# Designing a minibinder against a DUF2384 protein

The target is a DUF2384 domain-containing protein from Actinomycetes.

Target sequence: MTVTGGSAGGAQRLAAHRARLLATEVFTYDTLQRLRGDRQASSTRTWVARTCAARELFTLTHDGQTIVPAFQFAADKSLRPELRPLLEALAVGGVDGWQLWTWLTSPSGLLSGGVPHEVVRTQPKRALRAAQRFSTPNAA

Starting binder, 72 residues: MPSLNYAIKRAARAQGPRERERVFRFFVRRARREGRRRLSERELRALFERMVDAARAGDNDAFDEAWLEVYL

Predicted starting complex, target first:
């Protein structure tokens, strides 16, 4: 089995991986508006723009739609504040939305197989160091 | 040097062969530390060159395809 190149296997693996992520819970602007109870759609869009600028949330565009991965919310539907330092470090490192989603939700060798968005709940400094090391080749 | 992804994108646009090789060395070290697949240096070189080519073309999907070969 080849593990390199632009073969059909590689493209198929990427597509399957992204489909798996999209099959997890996500919000669109419409579902997020309902979740938040915003009376106007513009309030939801403004809130998304502000929270992304503050590094409290990330989104991505897929098929012309804004997708908001739901793991970023707590059970009470508030944003998880412990994620902000990770999002900031990864954004500074130039990690894009698909890579962000993938890294935050997959086991990481930098965390001994721990999943970063889970590790950050109990070991925030450890998760931050992992994000920094993932983002920069020269991080100590 | 900022992130490896950022360094690859910079190397694709303006950097000479020495910078490209230095970035490749960082890519190998990162892949060996974080990657979930055991890849030879030859395989890693091929993935790196695909990432550079994708960056030059502005093809984010091709870039991510190669990136995921290392990490998934």
């Amino acid at each position: 089995m080849t593990v390199t190149g632009g073969s059909a296997g590689g493209a198929q693996r990427l597509a399957a991986h992204r489909a798996r992520l999209l099959a997890t819970e996500v919000f669109t602007y419409d579902t997020l508006q309902r979740l938040r109870g915003d009376r106007q759609a513009s309030s939801t869009r403004t809130w998304v723009a502000r929270t992304c600028a503050a590094r409290e949330l990330f989104t991505l565009t897929h098929d012309g739609q804004t997708i908001v991965p739901a793991f970023q919310f707590a059970a009470d539907k508030s944003l998880r504040p412990e994620l902000r330092p990770l999002l900031e470090a990864l954004a500074v490192g130039g990690v894009d939305g698909w890579q962000l989603w993938t890294w935050l939700t997959s086991p990481s060798g930098l965390l001994s197989g721990g999943v970063p968005h889970e590790v950050v709940r109990t070991q925030p400094k450890r998760a931050l160091r992992a994000a920094q090391r993932f983002s920069t080749p020269n991080a100590a | 040097m900022p992130s490896l992804n950022y360094a690859i994108k910079r190397a694709a646009r303006a950097q000479g062969p020495r910078e490209r090789e230095r970035v490749f060395r960082f890519f190998v070290r990162r892949a060996r530390r974080e990657g979930r697949r055991r890849l030879s240096e030859r395989e890693l070189r091929a993935l790196f060159e695909r990432m550079v080519d994708a960056a030059r073309a502005g093809d984010n999907d091709a870039f991510d395809e190669a990136w995921l070969e290392v990490y998934l």

All structures and binding changes described here are a model's predictions, not measurements.

## Variant 1

The binder receives threonine in place of Asn5, in helix 1. The starting design cannot be placed reliably on the target, so Asn5 has no assignable partners. Of the two designs, neither is the better predicted binder. The variant's position is equally uncertain, and the starting design remains the current lead.

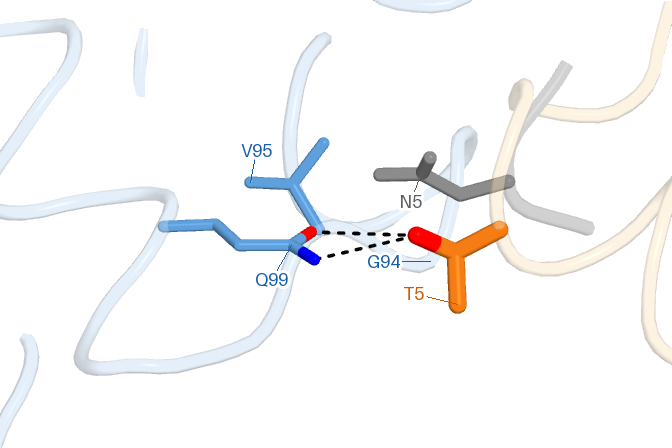
Threonine (orange) in place of binder Asn5 (gray), with target Gly94, Val95 and Gln99 (blue). The close-ups each come from a single predicted structure, whose polar contacts are dashed; a bond that most other predictions lack is treated as absent in the text.

## Variant 2

This variant has leucine in place of Met1, at the binder's N-terminus, where contacts are likewise undefined. With leucine introduced, predicted affinity holds about steady. Trading one hydrophobic side chain for another yields no dependable binding mode, and the mutation is dropped.

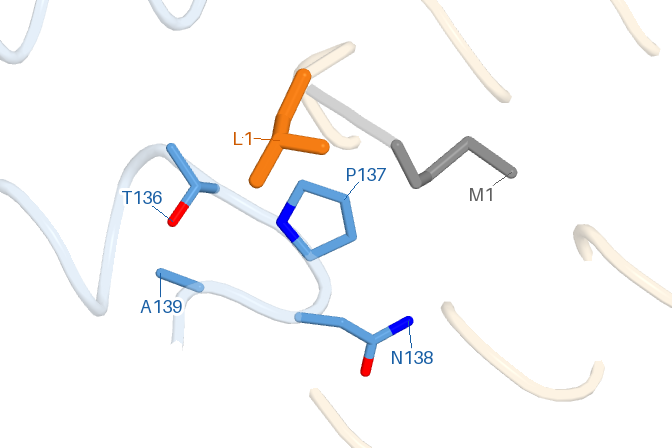
Leucine in place of binder Met1, with target Thr136, Pro137, Asn138 and Ala139.

## Variant 3

Binder helix 4 takes methionine in place of Phe63 and aspartate in place of Glu65, neither of which has known partners yet. What the pair does is reduce predicted binding. With no trustworthy complex, the loss cannot be explained or assigned to either mutation, and both are discarded.

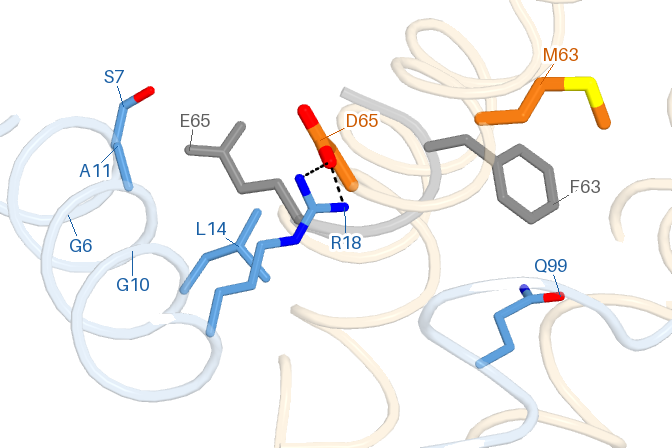
Methionine and aspartate in place of binder Phe63 and Glu65, with target residues including Leu14, Arg18 and Gln99.

## Variant 4

Binder helix 2 takes tyrosine in place of Arg30, another residue without defined contacts. In the presence of tyrosine, predicted binding appears enhanced, and this variant becomes the current lead.

The binder now settles into a definite position, with its Tyr30 against target Phe134 and Pro137. An aromatic ring probably suits these nonpolar rings better than a flexible, charged arginine does.

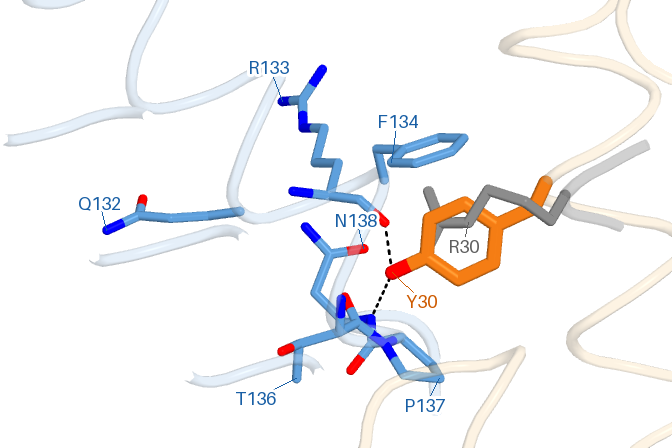
Tyrosine in place of binder Arg30, with target residues including Arg133, Phe134 and Pro137.

## Variant 5

The mutations are leucine in place of Asn5 and tyrosine in place of Phe63. In the current lead, binder Asn5 hydrogen-bonds to target Gln99, which binder Phe63 only grazes. Carrying both, the binder is predicted to bind worse than the current lead, so neither is kept.

Its placement becomes uncertain again. Leucine's side chain cannot hydrogen-bond, which may matter, but the added hydroxyl at position 63 could also be responsible.

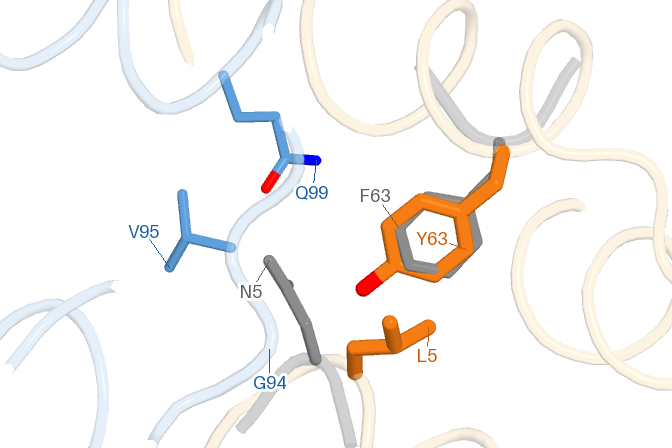
Leucine and tyrosine in place of binder Asn5 and Phe63, with target Gly94, Val95 and Gln99.

## Variant 6

Next comes proline in place of Leu4, which sits early in binder helix 1 and brushes target Ser135 and Pro137. Once proline is in the sequence, affinity is expected to be lower, and the current lead stands.

No reliable complex emerges. Proline restricts the backbone and lacks an amide hydrogen, which this particular design may tolerate poorly, but leucine's faint contacts do not explain the loss.

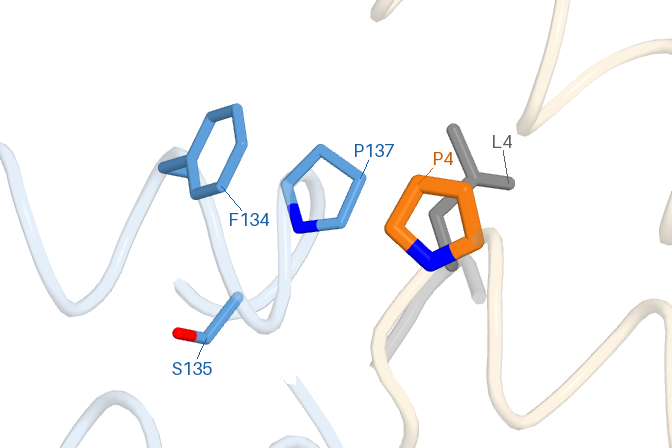
Proline in place of binder Leu4, with target Phe134, Ser135 and Pro137.

## Variant 7

This variant combines valine in place of Glu34, in helix 2, with asparagine in place of Asp64, in helix 4. Binder Glu34 hydrogen-bonds to target Ser108 and rests on Leu110. Binder Asp64 touches target Leu14, forms a salt bridge with Arg18 and hydrogen-bonds to Gln99. Of the two designs, the better predicted binder is the variant, which becomes the current lead.

The binder shifts. Its Val34 has no consistent partner, while its Asn64 hydrogen-bonds to target Asp96 and Gln99. Binder Asn5 bonds to the backbone of target Gly94, and binder Tyr6 covers target Gly93 and Gly94. Some contacts disappear, including a salt bridge from binder Asp61 to target Arg18. A neutral amide plausibly fits beside target Asp96 where a carboxylate would be repelled, though the two mutations' contributions cannot be separated.

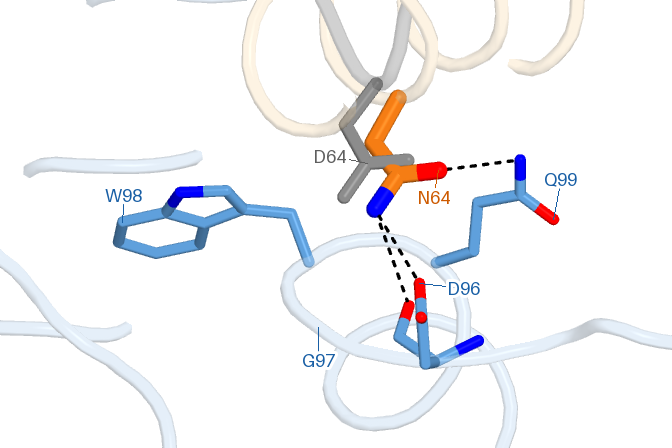
Asparagine in place of binder Asp64, with the old binder overlaid on the new pose beside target Asp96, Trp98 and Gln99.

## Variant 8

Binder helix 3 takes tyrosine in place of Leu47, which makes no lasting contact with the target. With tyrosine introduced, predicted affinity rises, and the mutation joins the current lead.

Binder Tyr47 just reaches target Ser7 and Gly10. The longer side chain may find room against these small residues, although such light contact is only a partial explanation.

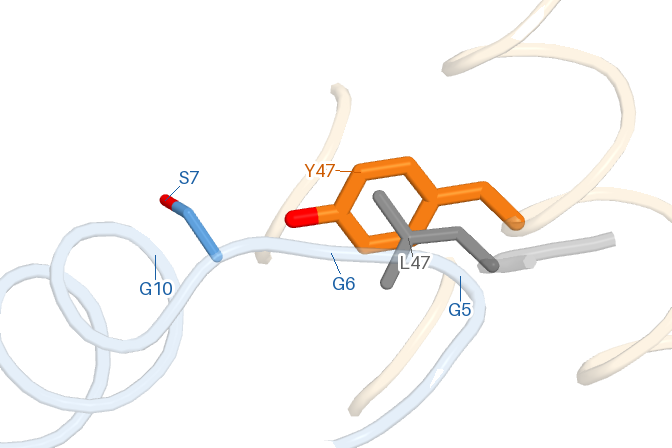
Tyrosine in place of binder Leu47, with target Gly5, Gly6, Ser7 and Gly10.

## Variant 9

Aspartate in place of Glu65 now appears alone. Binder Glu65 lies against target Leu14 and forms a salt bridge with target Arg18. The effect of the mutation is to reduce predicted binding, so glutamate stays.

Aspartate keeps both interactions, but binder Asn60 and Asn64 lose their hydrogen bonds to target Asp96, and binder Glu69 leaves target Ala11. Holding the salt bridge with a shorter side chain may pull helix 4 away from its other partners.

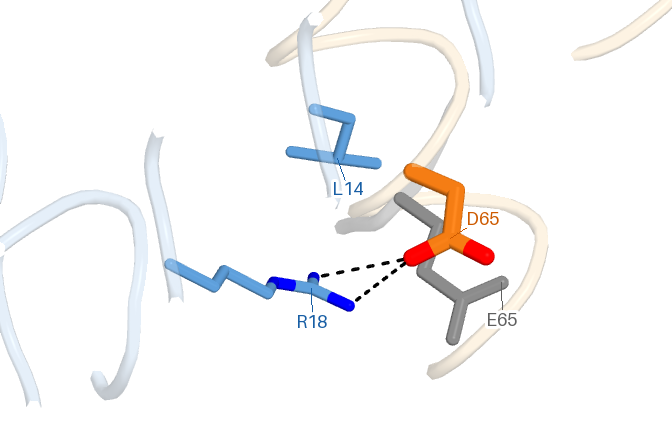
Aspartate in place of binder Glu65, with target Leu14 and Arg18.

## Variant 10

The binder's C-terminus takes serine in place of Leu72. This leucine nestles against target Leu14 and His17, and its backbone hydrogen-bonds to target Arg13. In the presence of serine, predicted binding appears greatly diminished, and the mutation is rejected.

Serine finds no stable partner and the binder moves. Its Asn64 leaves target Gln99 for Leu14, while its Asp61 pairs with target Arg18 again. Leucine's hydrophobic bulk probably anchors the end of helix 4 in a way that small, polar serine cannot.

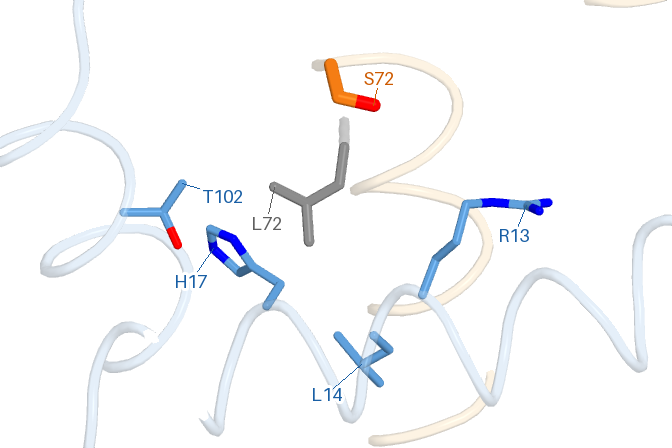
Serine in place of binder Leu72, with target Arg13, Leu14, His17 and Thr102.

## Variant 11

Here the binder has alanine in place of Glu65, the partner of target Leu14 and Arg18. Carrying alanine, it is predicted to bind far worse than the current lead, which is retained.

Alanine still touches target Leu14 but cannot form the salt bridge, and binder Tyr6 comes off target Gly93 and Gly94. Binder Asp61 picks up target Arg18, apparently without compensating. Together with variant 9, this suggests that position 65 needs both negative charge and reach.

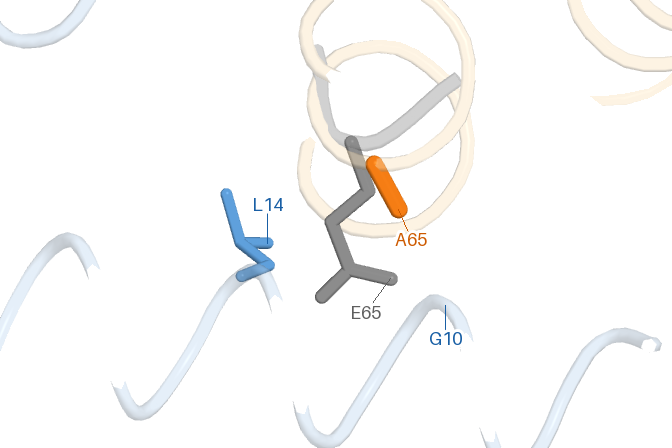
Alanine in place of binder Glu65, with the old binder overlaid on the new pose beside target Gly10 and Leu14.

## Variant 12

The mutations are glutamine in place of Arg50 and aspartate in place of Asn60. Binder Arg50, in helix 3, has no regular target partner, whereas binder Asn60, in helix 4, hydrogen-bonds to target Asp96. Once both are in the sequence, expected affinity is lower, and neither is carried forward.

Neither new residue holds a contact with the target. The binder shifts, separating its Leu68 from target Trp98 and its Arg36 from the backbone of target Pro107. Repulsion between binder Asp60 and target Asp96 is a reasonable guess, though the glutamine may contribute.

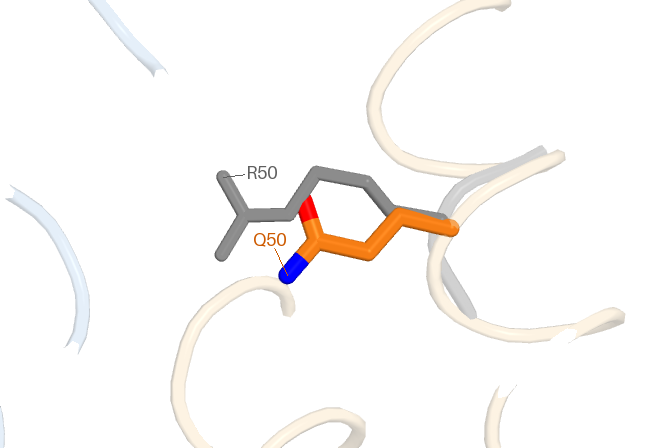
Glutamine in place of binder Arg50, with the old binder overlaid on the new pose and no target residue near enough to draw.

## Variant 13

Binder helix 4 takes phenylalanine in place of Trp67, which sits against target Gln99 and Phe134. Between the current lead and this variant, the better predicted binder is the variant, and it takes over.

Binder Phe67 touches the same residues, so the contacts alone do not account for the gain. The smaller ring may simply fit the space more comfortably.

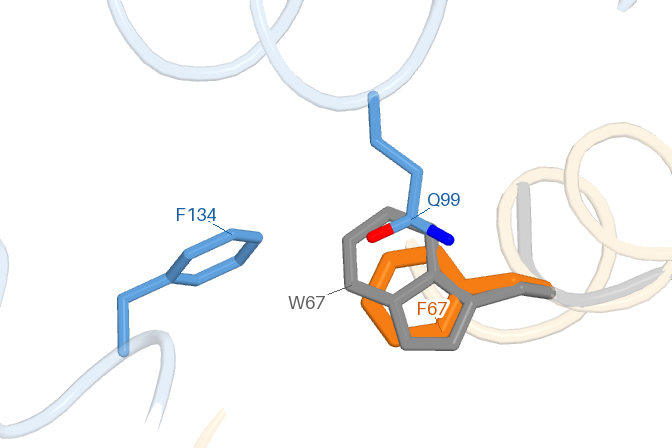
Phenylalanine in place of binder Trp67, with target Gln99 and Phe134.

## Variant 14

Binder helix 3 takes phenylalanine in place of Glu43 and glutamine in place of Arg50. Glu43 touches target Gly5, and Arg50 now hydrogen-bonds to target Ser7. With the pair introduced, predicted affinity falls, leaving the current lead unchanged.

Binder Phe43 meets target Gly6, and binder Gln50 meets target Val3, giving up the hydrogen bond. Binder Leu68 also loses target Gln99, and binder Glu69 loses target Gly10 and Ala11. The new contacts seem not to repay these losses, but neither mutation can be singled out.

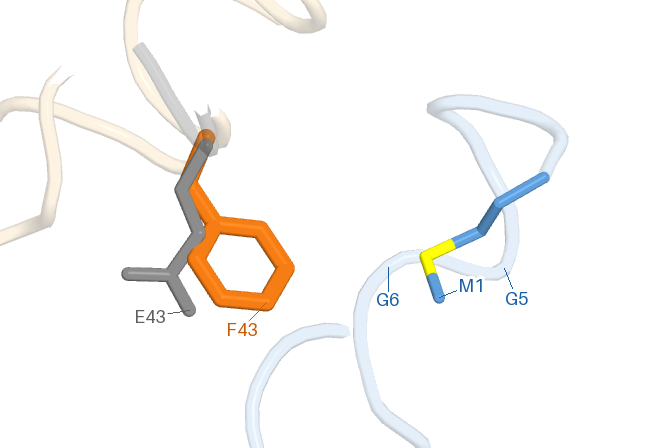
Phenylalanine in place of binder Glu43, with target Met1, Gly5 and Gly6.

## Variant 15

This variant has proline in place of Leu4 and histidine in place of Arg36. Binder Leu4 now rests on target Pro137 and shares a backbone-to-backbone hydrogen bond with target Ser135. Binder Arg36, in a loop, hydrogen-bonds to the backbone of target Pro107. What the pair does is boost predicted binding, and both enter the current lead.

Proline loses the backbone bond but stays on target Pro137, and histidine preserves the bond to target Pro107. Binder Phe26, Val34 and Tyr47 gain contacts with target Asn138, Phe134 and Gly6, respectively, suggesting a closer overall fit. Proline alone was unfavorable in variant 6, so either the intervening mutations have changed its effect or histidine outweighs its cost.

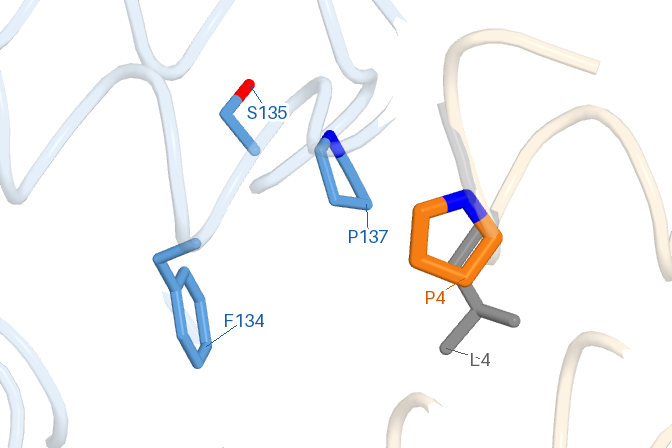
Proline in place of binder Leu4, with target Phe134, Ser135 and Pro137.

## Variant 16

Binder helix 2 takes arginine in place of Phe26, whose ring lies against target Pro137 and Asn138. In the presence of arginine, modelled binding appears sharply diminished, so phenylalanine stays.

Arginine makes no persistent contact. Binder Tyr6 also loses target Gly93, and binder Tyr47 loses target Gly6. As at position 30, the surface around target Pro137 seems to prefer an aromatic ring to a long, charged side chain.

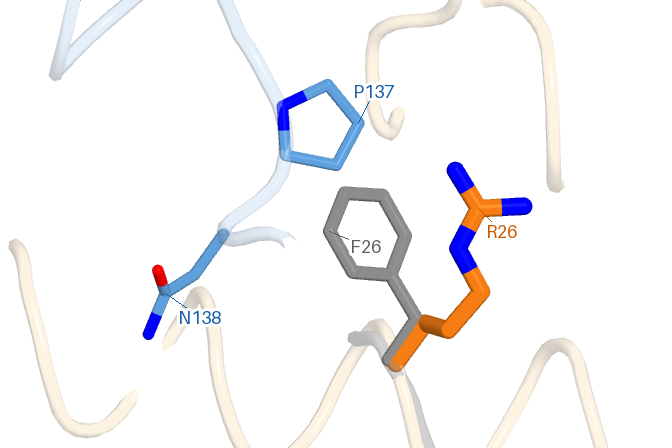
Arginine in place of binder Phe26, with target Pro137 and Asn138.

## Variant 17

Binder helix 4 takes leucine in place of Asn64 and valine in place of Leu68. Asn64 hydrogen-bonds to target Asp96 and Gln99, while Leu68 sits among target Leu14, Trp98, Gln99 and Thr102. Carrying both mutations, the binder is predicted to bind far worse than the current lead, and both are dropped.

The binder no longer has a well-defined position. Leucine cannot supply the amide's hydrogen bonds, and the shorter valine may leave a gap and favors helices less. Either or both could cause the loss.

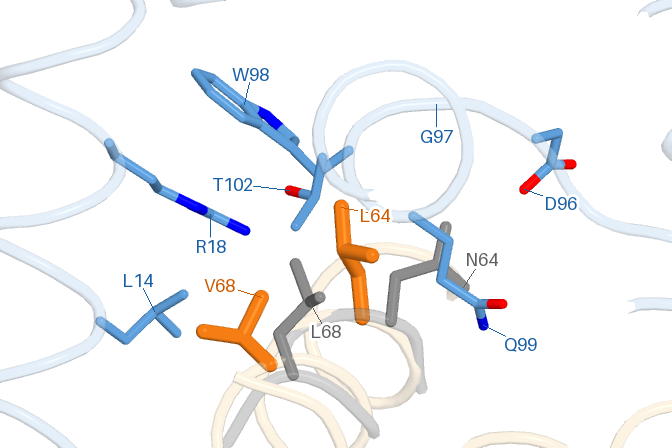
Leucine and valine in place of binder Asn64 and Leu68, overlaid on the earlier pose beside target residues including Leu14, Asp96, Trp98 and Gln99.

## What the predictions favor

The best design overall is variant 15, predicted to bind far better than the start and with a confidently modelled interface. It carries the new residues Pro4, Tyr30, Val34, His36, Tyr47, Asn64 and Phe67.

Final sequence: MPSPNYAIKRAARAQGPRERERVFRFFVRYARRVGHRRLSERELRAYFERMVDAARAGDNDAFNEAFLEVYL

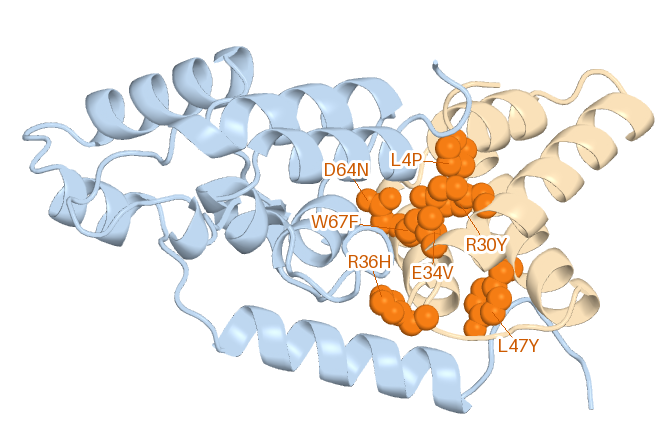
The final complex, with the target pale blue, the binder pale orange and side chains that differ from the start as orange spheres.

Binder helix 4 carries much of the modelled interface. The predictions favor glutamate at position 65 to reach target Arg18, leucine at 72 against target Leu14 and His17, and phenylalanine over tryptophan at 67. They also appear to favor asparagines at 60 and 64 facing target Asp96, and leucine at 68 beside target Trp98, although that evidence comes only from paired mutations.

In helix 2, they favor aromatic rings at positions 26 and 30, around target Pro137. Tyrosine at 47 adds contact with the target's glycine-rich N-terminus, and binder Asn5 supplies hydrogen bonds to target Gly94 and Gln99. The separate merits of binder Pro4, Val34 and His36 remain unresolved.

The predictions argue against arginine at binder position 26 or 30, a shorter acid or alanine at 65, and serine at 72. More tentatively, they discourage acidic side chains facing target Asp96 and hydrophobic replacements for the binder's hydrogen-bonding Asn5 and Asn64.